Mutating a nanobody against CutA

The target is the divalent-cation tolerance protein CutA.

Target sequence: MAEILTVLTTTGSQEEAQTLAAGAIERRVAACAQISGPVTSVYRWEGTVQTDAEWQVLFKTSGQRYEALETYLREAHSYDVPEIVATEVVRGSADYLRWVAEETRPAQPS

Starting nanobody, numbered sequentially along the chain: QVQLVESGGGLVQAEGSLRLSCLVSGDYSIPLAMGWYRQAPGKQREFVARIKLKGSIKYADSVRGRFTISKDNSKKTLYLQMGSLQPEDTAVYYCRLLSVLDYWGQGTQVTVSS

The predicted pose of the binder on its target:
Amino acid sequence: MAEILTVLTTTGSQEEAQTLAAGAIERRVAACAQISGPVTSVYRWEGTVQTDAEWQVLFKTSGQRYEALETYLREAHSYDVPEIVATEVVRGSADYLRWVAEETRPAQPS
Amino acid sequence: QVQLVESGGGLVQAEGSLRLSCLVSGDYSIPLAMGWYRQAPGKQREFVARIKLKGSIKYADSVRGRFTISKDNSKKTLYLQMGSLQPEDTAVYYCRLLSVLDYWGQGTQVTVSS
Repeated sequence: MAEILTVLTTTGSQEEAQTLAAGAIERRVAACAQISGPVTSVYRWEGTVQTDAEWQVLFKTSGQRYEALETYLREAHSYDVPEIVATEVVRGSADYLRWVAEETRPAQPS
Repeated sequence: QVQLVESGGGLVQAEGSLRLSCLVSGDYSIPLAMGWYRQAPGKQREFVARIKLKGSIKYADSVRGRFTISKDNSKKTLYLQMGSLQPEDTAVYYCRLLSVLDYWGQGTQVTVSS
């Protein structure tokens, strides 16, 4: 069966999250993107604990298109080292997983 | 809808300077990144410089120290200041805007004579 992944990234603004999500759908590197937030991020950076509001974007994509999605995110994301973390979908409803695979097929050349 | 129009190209002597401009018009979501690419005859289009939404800038090694990218959001204009130009910089220079869609300008010719 086709490999299906969820891919998580975070952004510093809702507007960026919305633009990243729409751009991924338009490029067929993801079938769906869900935006949630704000979340509170707590992390250590250069010796100091930070607390920031961020927005999560959860993509659904195929294994075939993961590298294209990562390339897109690395180009488009405002952070120099963005969070891009994939998780394998081990099970899902057949119609939904098929839809993800179909919506992430590369556009055919004409 | 969205249009990018480059200007400022032309013929210049080696060691000279040029300033390219890219005027962005139309209705688009936020510009996640903007940049310059170039293509010499018979070669693939290559990266020159880009500036990201939060101001992070990157240059190709071949132009670092000689070229400066900047933008003026109020004028919706991206700039490339090119100094110490060499014949190897001769190319068509293209402006790129990365948003929901990926937009390119028509290009402007830069010719550096020795």

All structures and binding changes described here are a computational model's predictions, not measurements.

1. What happens when the nanobody's CDR1 is mutated from leucine 32 to valine? Result: Predicted binding is much weaker, and the starting design remains the parent. Leu32 lies against the target's Thr19 and Ala76, bridging two helical stretches. With valine, the model cannot place the nanobody reliably. Valine is also hydrophobic but is a carbon shorter, so the likely problem is reach.

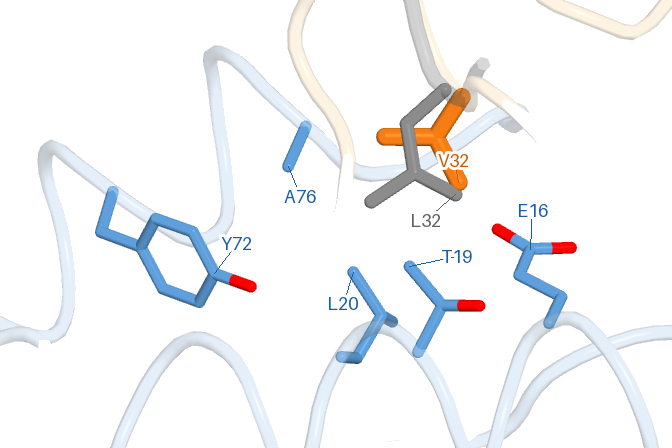
Leucine 32 to valine near the target's Thr19, Leu20 and Ala76, with the old side chain in gray, the new one in orange and target residues in blue. Here and below, any dashes link polar atoms that lie close in one sampled model; the discussion ignores those that don't recur across predictions.

2. How does the nanobody respond to isoleucine 30 to asparagine, also in CDR1? Result: The mutant is predicted to bind worse and is set aside. Ile30 rests on the target's Glu15, Glu16 and Thr19, whereas Asn30 makes no lasting contact. The nanobody's Leu53 also loses touch with Glu16. A polar amide is probably a poor substitute for a branched side chain that can lay nonpolar carbon against this helix.

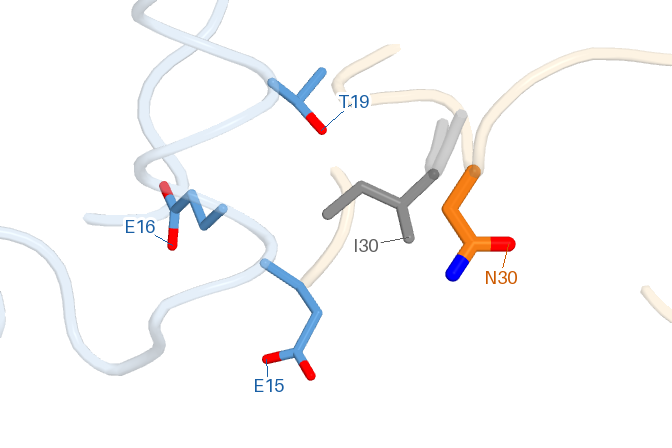
Isoleucine 30 to asparagine, with the target's Glu15, Glu16 and Thr19.

3. In CDR3, what is the effect of leucine 98 to lysine? Result: Predicted affinity falls sharply, so the parent stays. Leu98 sits against the target's Glu75 and Ala76. A lysine might seem a natural partner for that glutamate, but the mutant has no dependable bound arrangement. The nanobody's Arg96 already forms a salt bridge with Glu75, and position 98 seems to be needed for nonpolar packing.

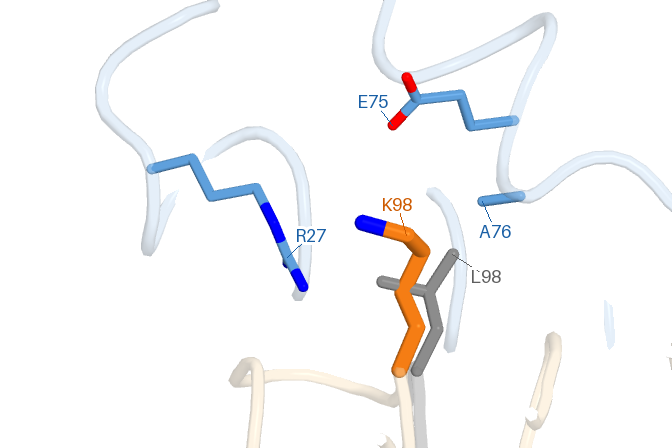
Leucine 98 to lysine, with the target's Arg27, Glu75 and Ala76.

4. What about leucine 98 to arginine? Result: This mutation is predicted to impair binding, though less severely than lysine, and it is not kept. Again the model is unsure how the proteins fit together, so no new contacts can be trusted. Both substitutions put a long, positively charged side chain where leucine covers the target's Ala76, and shielding such a charge from water is likely to be costly.

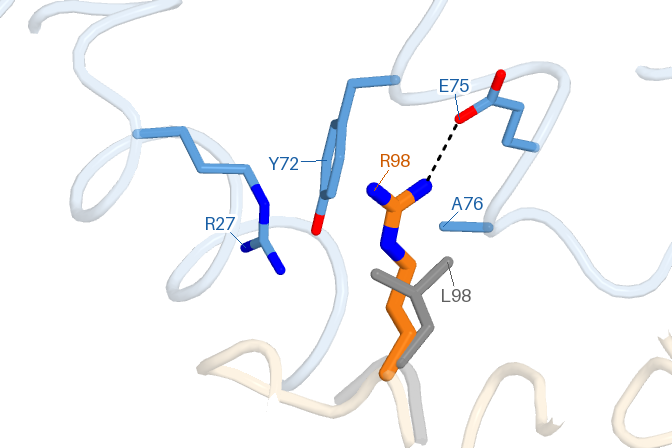
Leucine 98 to arginine, with the target's Arg27, Tyr72, Glu75 and Ala76.

5. And how does leucine 98 to isoleucine compare with the parent? Result: Predicted binding is essentially unchanged, and leucine stays. Ile98 covers the target's Glu75 and Ala76 just as leucine does. The nanobody's Lys52 adds a hydrogen bond to the backbone of the target's Tyr79, without evident benefit. Together, the mutants at 98 suggest that a hydrophobic side chain of this size matters more than where it branches.

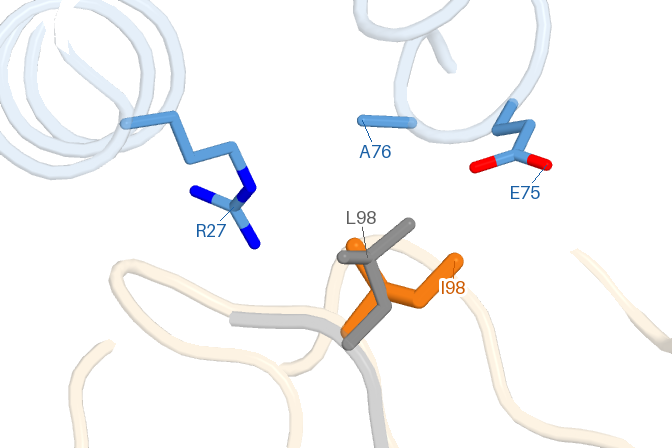
Leucine 98 to isoleucine, with the target's Arg27, Glu75 and Ala76.

6. Further along CDR3, what follows from leucine 101 to threonine? Result: The predicted effect is neutral, and the parent is retained. Leucine and threonine both lean on the target's Glu26. Because a smaller, more polar residue serves about equally well, this contact probably depends little on hydrophobic bulk.

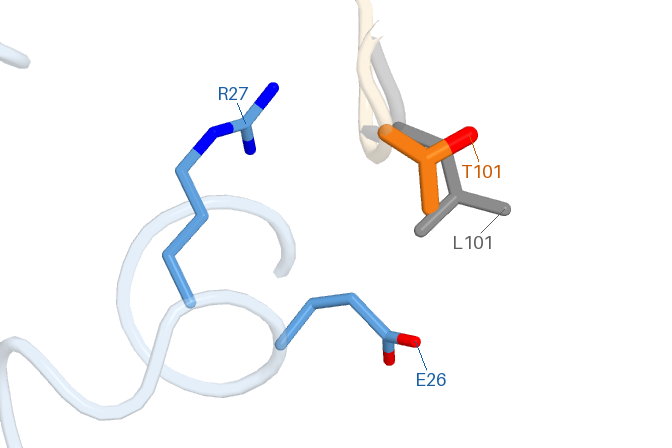
Leucine 101 to threonine, with the target's Glu26 and Arg27.

7. Turning to CDR2, what does leucine 53 to phenylalanine do? Result: Predicted binding is weaker, and the mutation is dropped. Leu53 nestles against the target's Glu16, while Phe53 only grazes it. The larger residue therefore gives less contact, perhaps because a flat, rigid ring cannot settle against the glutamate as leucine does.

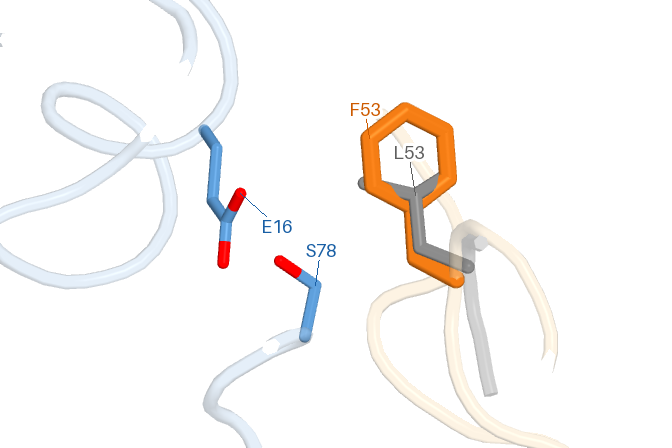
Leucine 53 to phenylalanine, with the target's Glu16 and Ser78.

8. How does valine 100 to asparagine fare in CDR3? Result: The mutant is predicted to bind far worse, leaving the parent in place. Val100 presses on the target's Ala22, and its backbone hydrogen-bonds to the target's Arg27. With asparagine, no reliable complex emerges. Asparagine could in principle make the same backbone bond, so the likelier fault is setting a polar amide against alanine's methyl group.

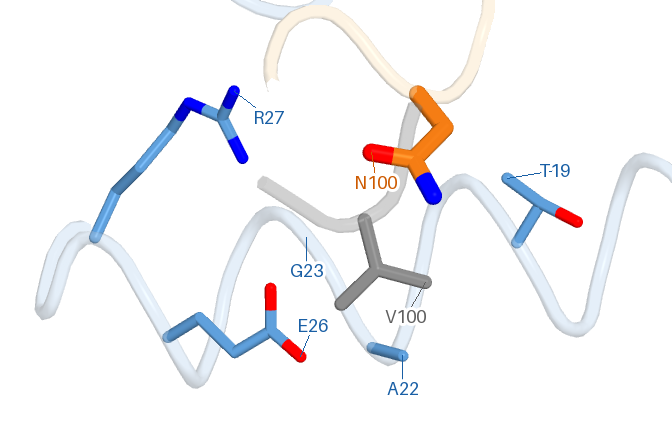
Valine 100 to asparagine, with the target's Thr19, Ala22, Gly23 and Arg27.

9. Back in CDR1, what comes of alanine 33 to valine? Result: Predicted affinity rises, and this mutant becomes the parent. Ala33 only brushes the target's Glu75, but Val33 reaches the target's Ala76 and packs against it. The nanobody's Val100 also gains contact with the target's Thr19. The added methyl groups plausibly fill spare room beside Ala76, which the nanobody's Leu32 and Leu98 already touch.

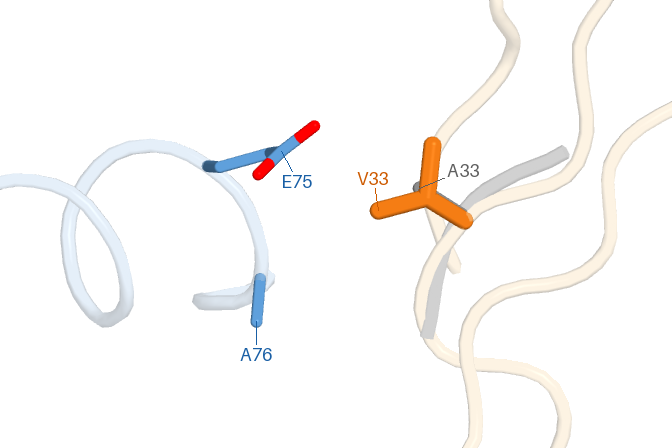
Alanine 33 to valine, with the target's Glu75 and Ala76.

10. With that parent, what is the effect of valine 33 to proline? Result: The predicted effect is strongly negative, so valine is kept. Val33 contacts the target's Ala76, whereas the proline mutant cannot be positioned with confidence. Proline is similar in size, but its ring restricts the backbone and removes an amide hydrogen. Since alanine and valine both support a modelled complex, distortion of the end of CDR1 is a reasonable guess.

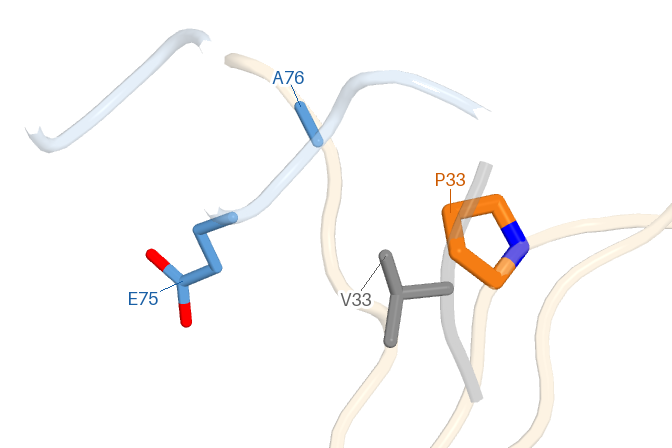
Valine 33 to proline, with the mutant laid onto the parent's pose beside the target's Glu75 and Ala76.

11. What happens with aspartate 102 to tyrosine in CDR3? Result: The mutation is predicted to impair binding greatly and is not carried forward. Asp102 scarcely meets the target's Arg27. Tyr102 both hydrogen-bonds to and packs against the target's Glu75, while the nanobody's Val100 loses its contact with the target's Thr19. These contacts do not readily explain so large a loss. The bulky ring may shift CDR3, or the missing negative charge may matter.

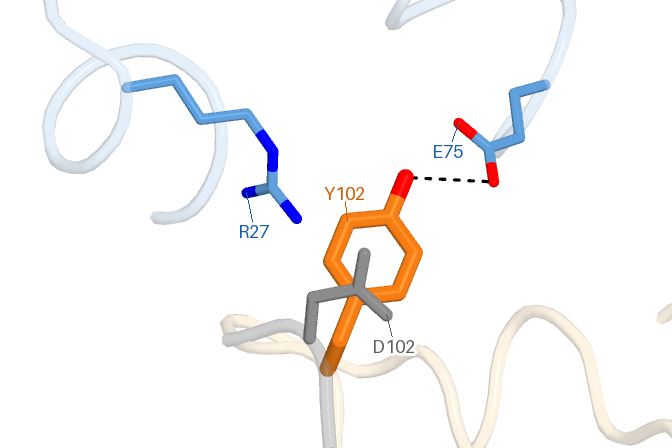
Aspartate 102 to tyrosine, with the target's Arg27 and Glu75.

12. How does the parent take leucine 32 to alanine? Result: Predicted affinity drops steeply, and Leu32 stays. In this parent, leucine touches the target's Thr19, Leu20 and Ala76, and alanine holds none of them. The neighbors rearrange: the nanobody's Ile30 and Leu53 leave the target's Glu16, and its Lys54 leaves the target's Ser78. New hydrogen bonds, from the Ile30 backbone to the target's Thr19 and from Lys52 to the target's Tyr79 backbone, do not compensate, nor does the nanobody's Pro31 meeting Glu16. As with valine, the side chain appears too short to bridge the helices.

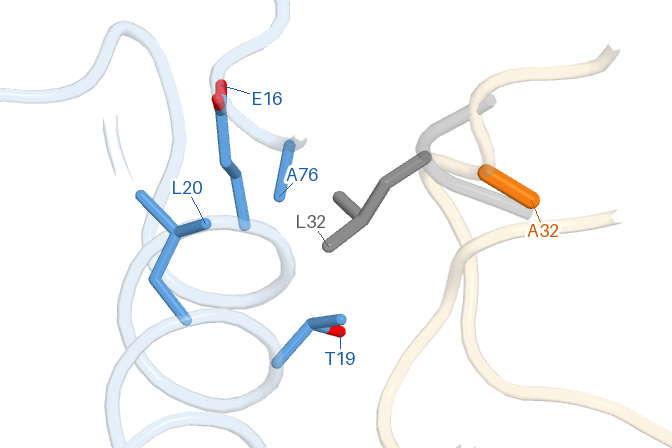
Leucine 32 to alanine, with the target's Glu16, Thr19, Leu20 and Ala76.

13. What does isoleucine 30 to threonine do in CDR1? Result: The mutant is predicted to bind about as well as the parent, which is retained. Thr30 gives up isoleucine's contacts with the target's Glu15 and Glu16, but it still packs against Thr19 and now hydrogen-bonds to it. Unlike asparagine, threonine keeps isoleucine's early branch and a methyl group. That shape and the new bond may offset the lost surface.

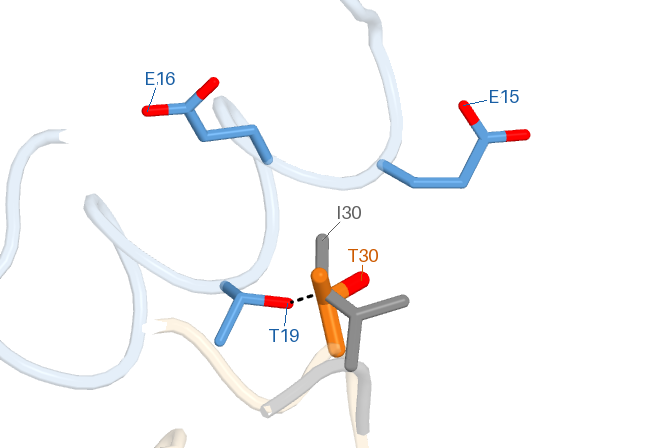
Isoleucine 30 to threonine, with the target's Glu15, Glu16 and Thr19.

14. In CDR2, what follows from lysine 54 to proline? Result: Predicted binding is far weaker, and the mutant is discarded. Lys54 lies along the target's loop at Ser78 and Tyr79. Pro54 makes only glancing contact with Ser78, and the nanobody's Leu53 comes away from the target's Glu16. Proline lacks lysine's reach, and the effect on its neighbor suggests that it also reshapes the CDR2 turn.

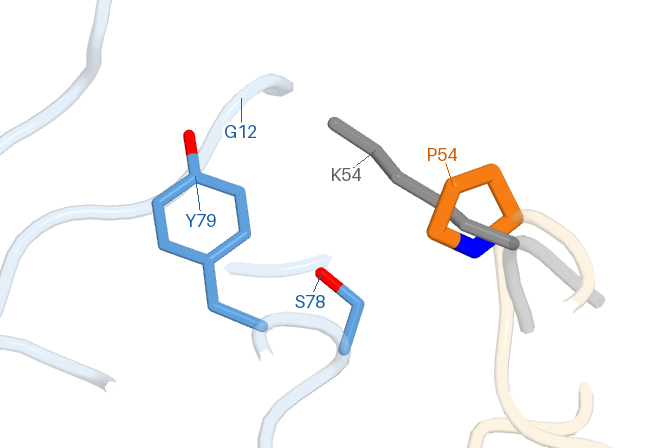
Lysine 54 to proline, with the target's Gly12, Ser78 and Tyr79.

15. What is the outcome of proline 31 to alanine in CDR1? Result: The mutation is predicted to improve binding, and it joins Val33 in the new parent. Neither proline nor alanine here stays in contact with the target. Nearby, the nanobody's Ser29 gains a hydrogen bond to the target's Thr19, while its Leu32 gives up contact with the target's Leu20. The benefit seems to be indirect, perhaps because removing the ring lets CDR1 settle differently against the helix.

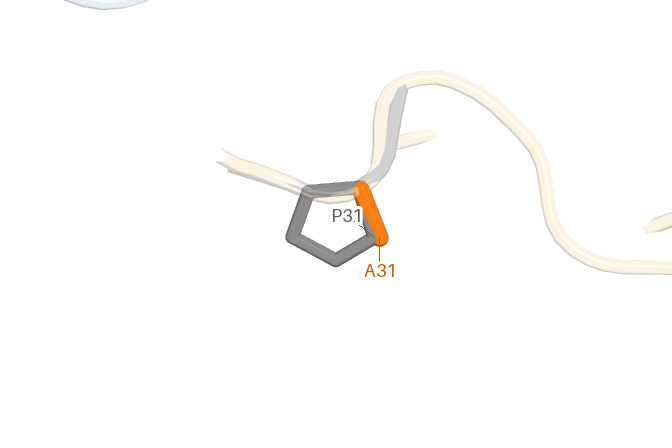
Proline 31 to alanine, with no target residue close enough to be drawn.

16. How does methionine 34 to glutamine, at the end of CDR1, compare? Result: Predicted affinity holds about level, and methionine stays. Neither side chain makes a persistent contact with the target, which fits the lack of change. This position usually points into a nanobody's core, so the outcome should not be read as showing that glutamine is harmless to folding.

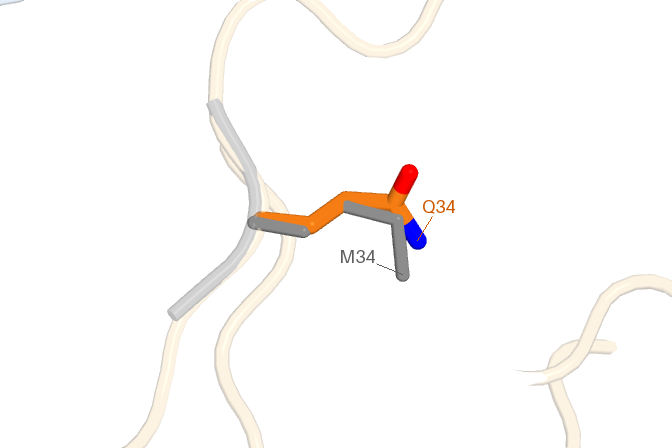
Methionine 34 to glutamine, with no target residue near enough to be shown.

17. What about aspartate 102 to glutamate in CDR3? Result: The predicted effect is negligible, so the parent is unchanged. Asp102 is barely in reach of the target's Arg27, while the longer Glu102 brings its charge near the like-charged Glu75 of the target. The nanobody's Lys54 also loses contact with the target's Tyr79. Neither change carries an evident net cost. Set beside tyrosine, this suggests that staying acidic, or avoiding a bulky ring, is what counts here.

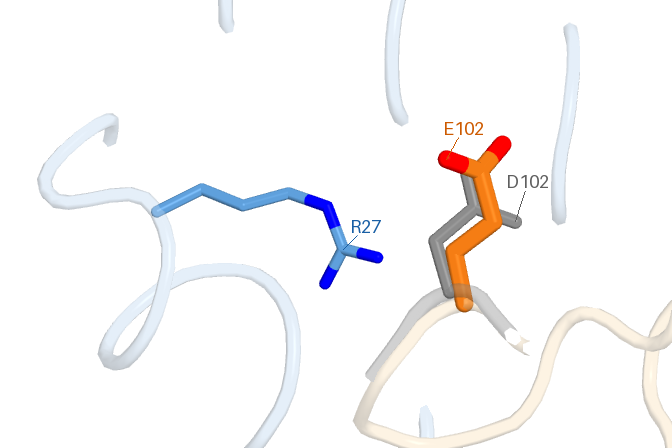
Aspartate 102 to glutamate, with the target's Arg27.

18. In CDR2, what is the effect of lysine 52 to histidine? Result: The mutant is predicted to bind much worse and is not kept. Lys52 hydrogen-bonds to the target's backbone at Arg74 and His77 and rests on Ser78. His52 keeps the His77 and Ser78 contacts but bonds to the backbone of Glu75 in place of Arg74. The nanobody's Leu53 and Lys54 lose the target's Ser78 and Tyr79, respectively, although its Leu32 and Val33 regain the target's Leu20 and Ala76. Lysine's flexible, positive tip probably suits the backbone carbonyls at this helix end better than a short, mostly neutral ring.

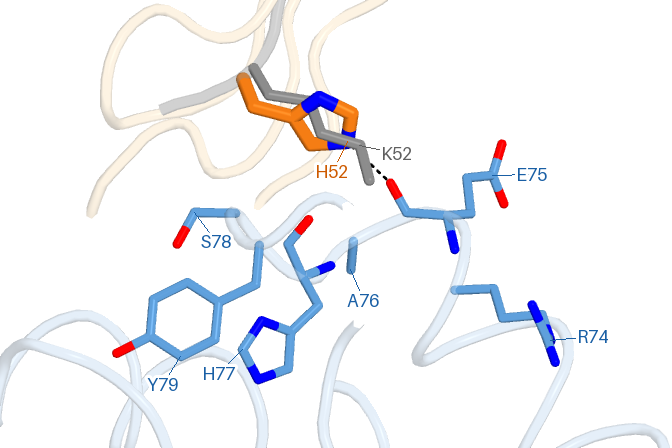
Lysine 52 to histidine, with the target's Arg74, Glu75, His77, Ser78 and Tyr79.

The best design overall carries alanine 33 to valine and proline 31 to alanine. It is predicted to bind much better than the starting nanobody, with moderate confidence in its modelled interface.

Final sequence: QVQLVESGGGLVQAEGSLRLSCLVSGDYSIALVMGWYRQAPGKQREFVARIKLKGSIKYADSVRGRFTISKDNSKKTLYLQMGSLQPEDTAVYYCRLLSVLDYWGQGTQVTVSS

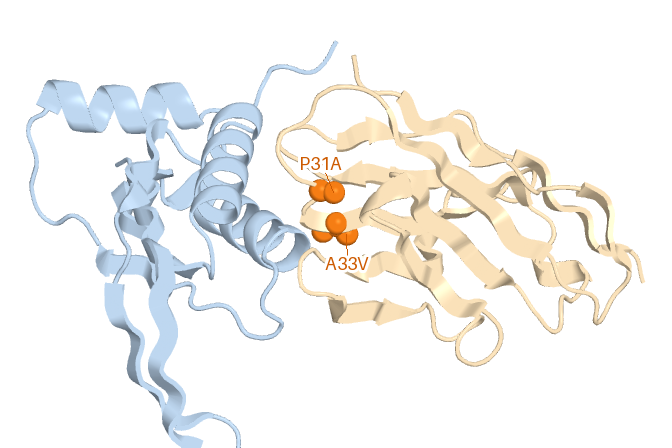
The whole final complex, with the target in pale blue, the nanobody in pale orange and the side chains that differ from the start as orange spheres.

So what does CutA want from a binder? The predictions favor aliphatic side chains against its helices. The nanobody's Leu32 should be long enough to span the target's Thr19 and Ala76, position 98 should offer leucine or isoleucine to the target's Glu75 and Ala76, and Val100 should cover the target's Ala22. Along the target's Glu15, Glu16 and Thr19, the nanobody does well with isoleucine or threonine at 30 and leucine at 53. Valine at 33 and alanine at 31 are favored too, although neither holds a steady target contact in the final model, and they may work partly by shaping CDR1.

On the polar side, the predictions favor Lys52 for the target's backbone at Arg74 and His77, and Lys54 along the target's Ser78 and Tyr79. The nanobody's Ser29, Ser56 and Arg96 pair with the target's Thr19, Asp80 and Glu75, respectively, but none is tested by mutation. Position 101 accepts threonine, and 102 accepts either acidic residue.

The predictions disfavor shortening the nanobody's residue 32, a positive charge at 98, asparagine at 30 or 100, proline at 31, 33 or 54, and histidine at 52, phenylalanine at 53 or tyrosine at 102.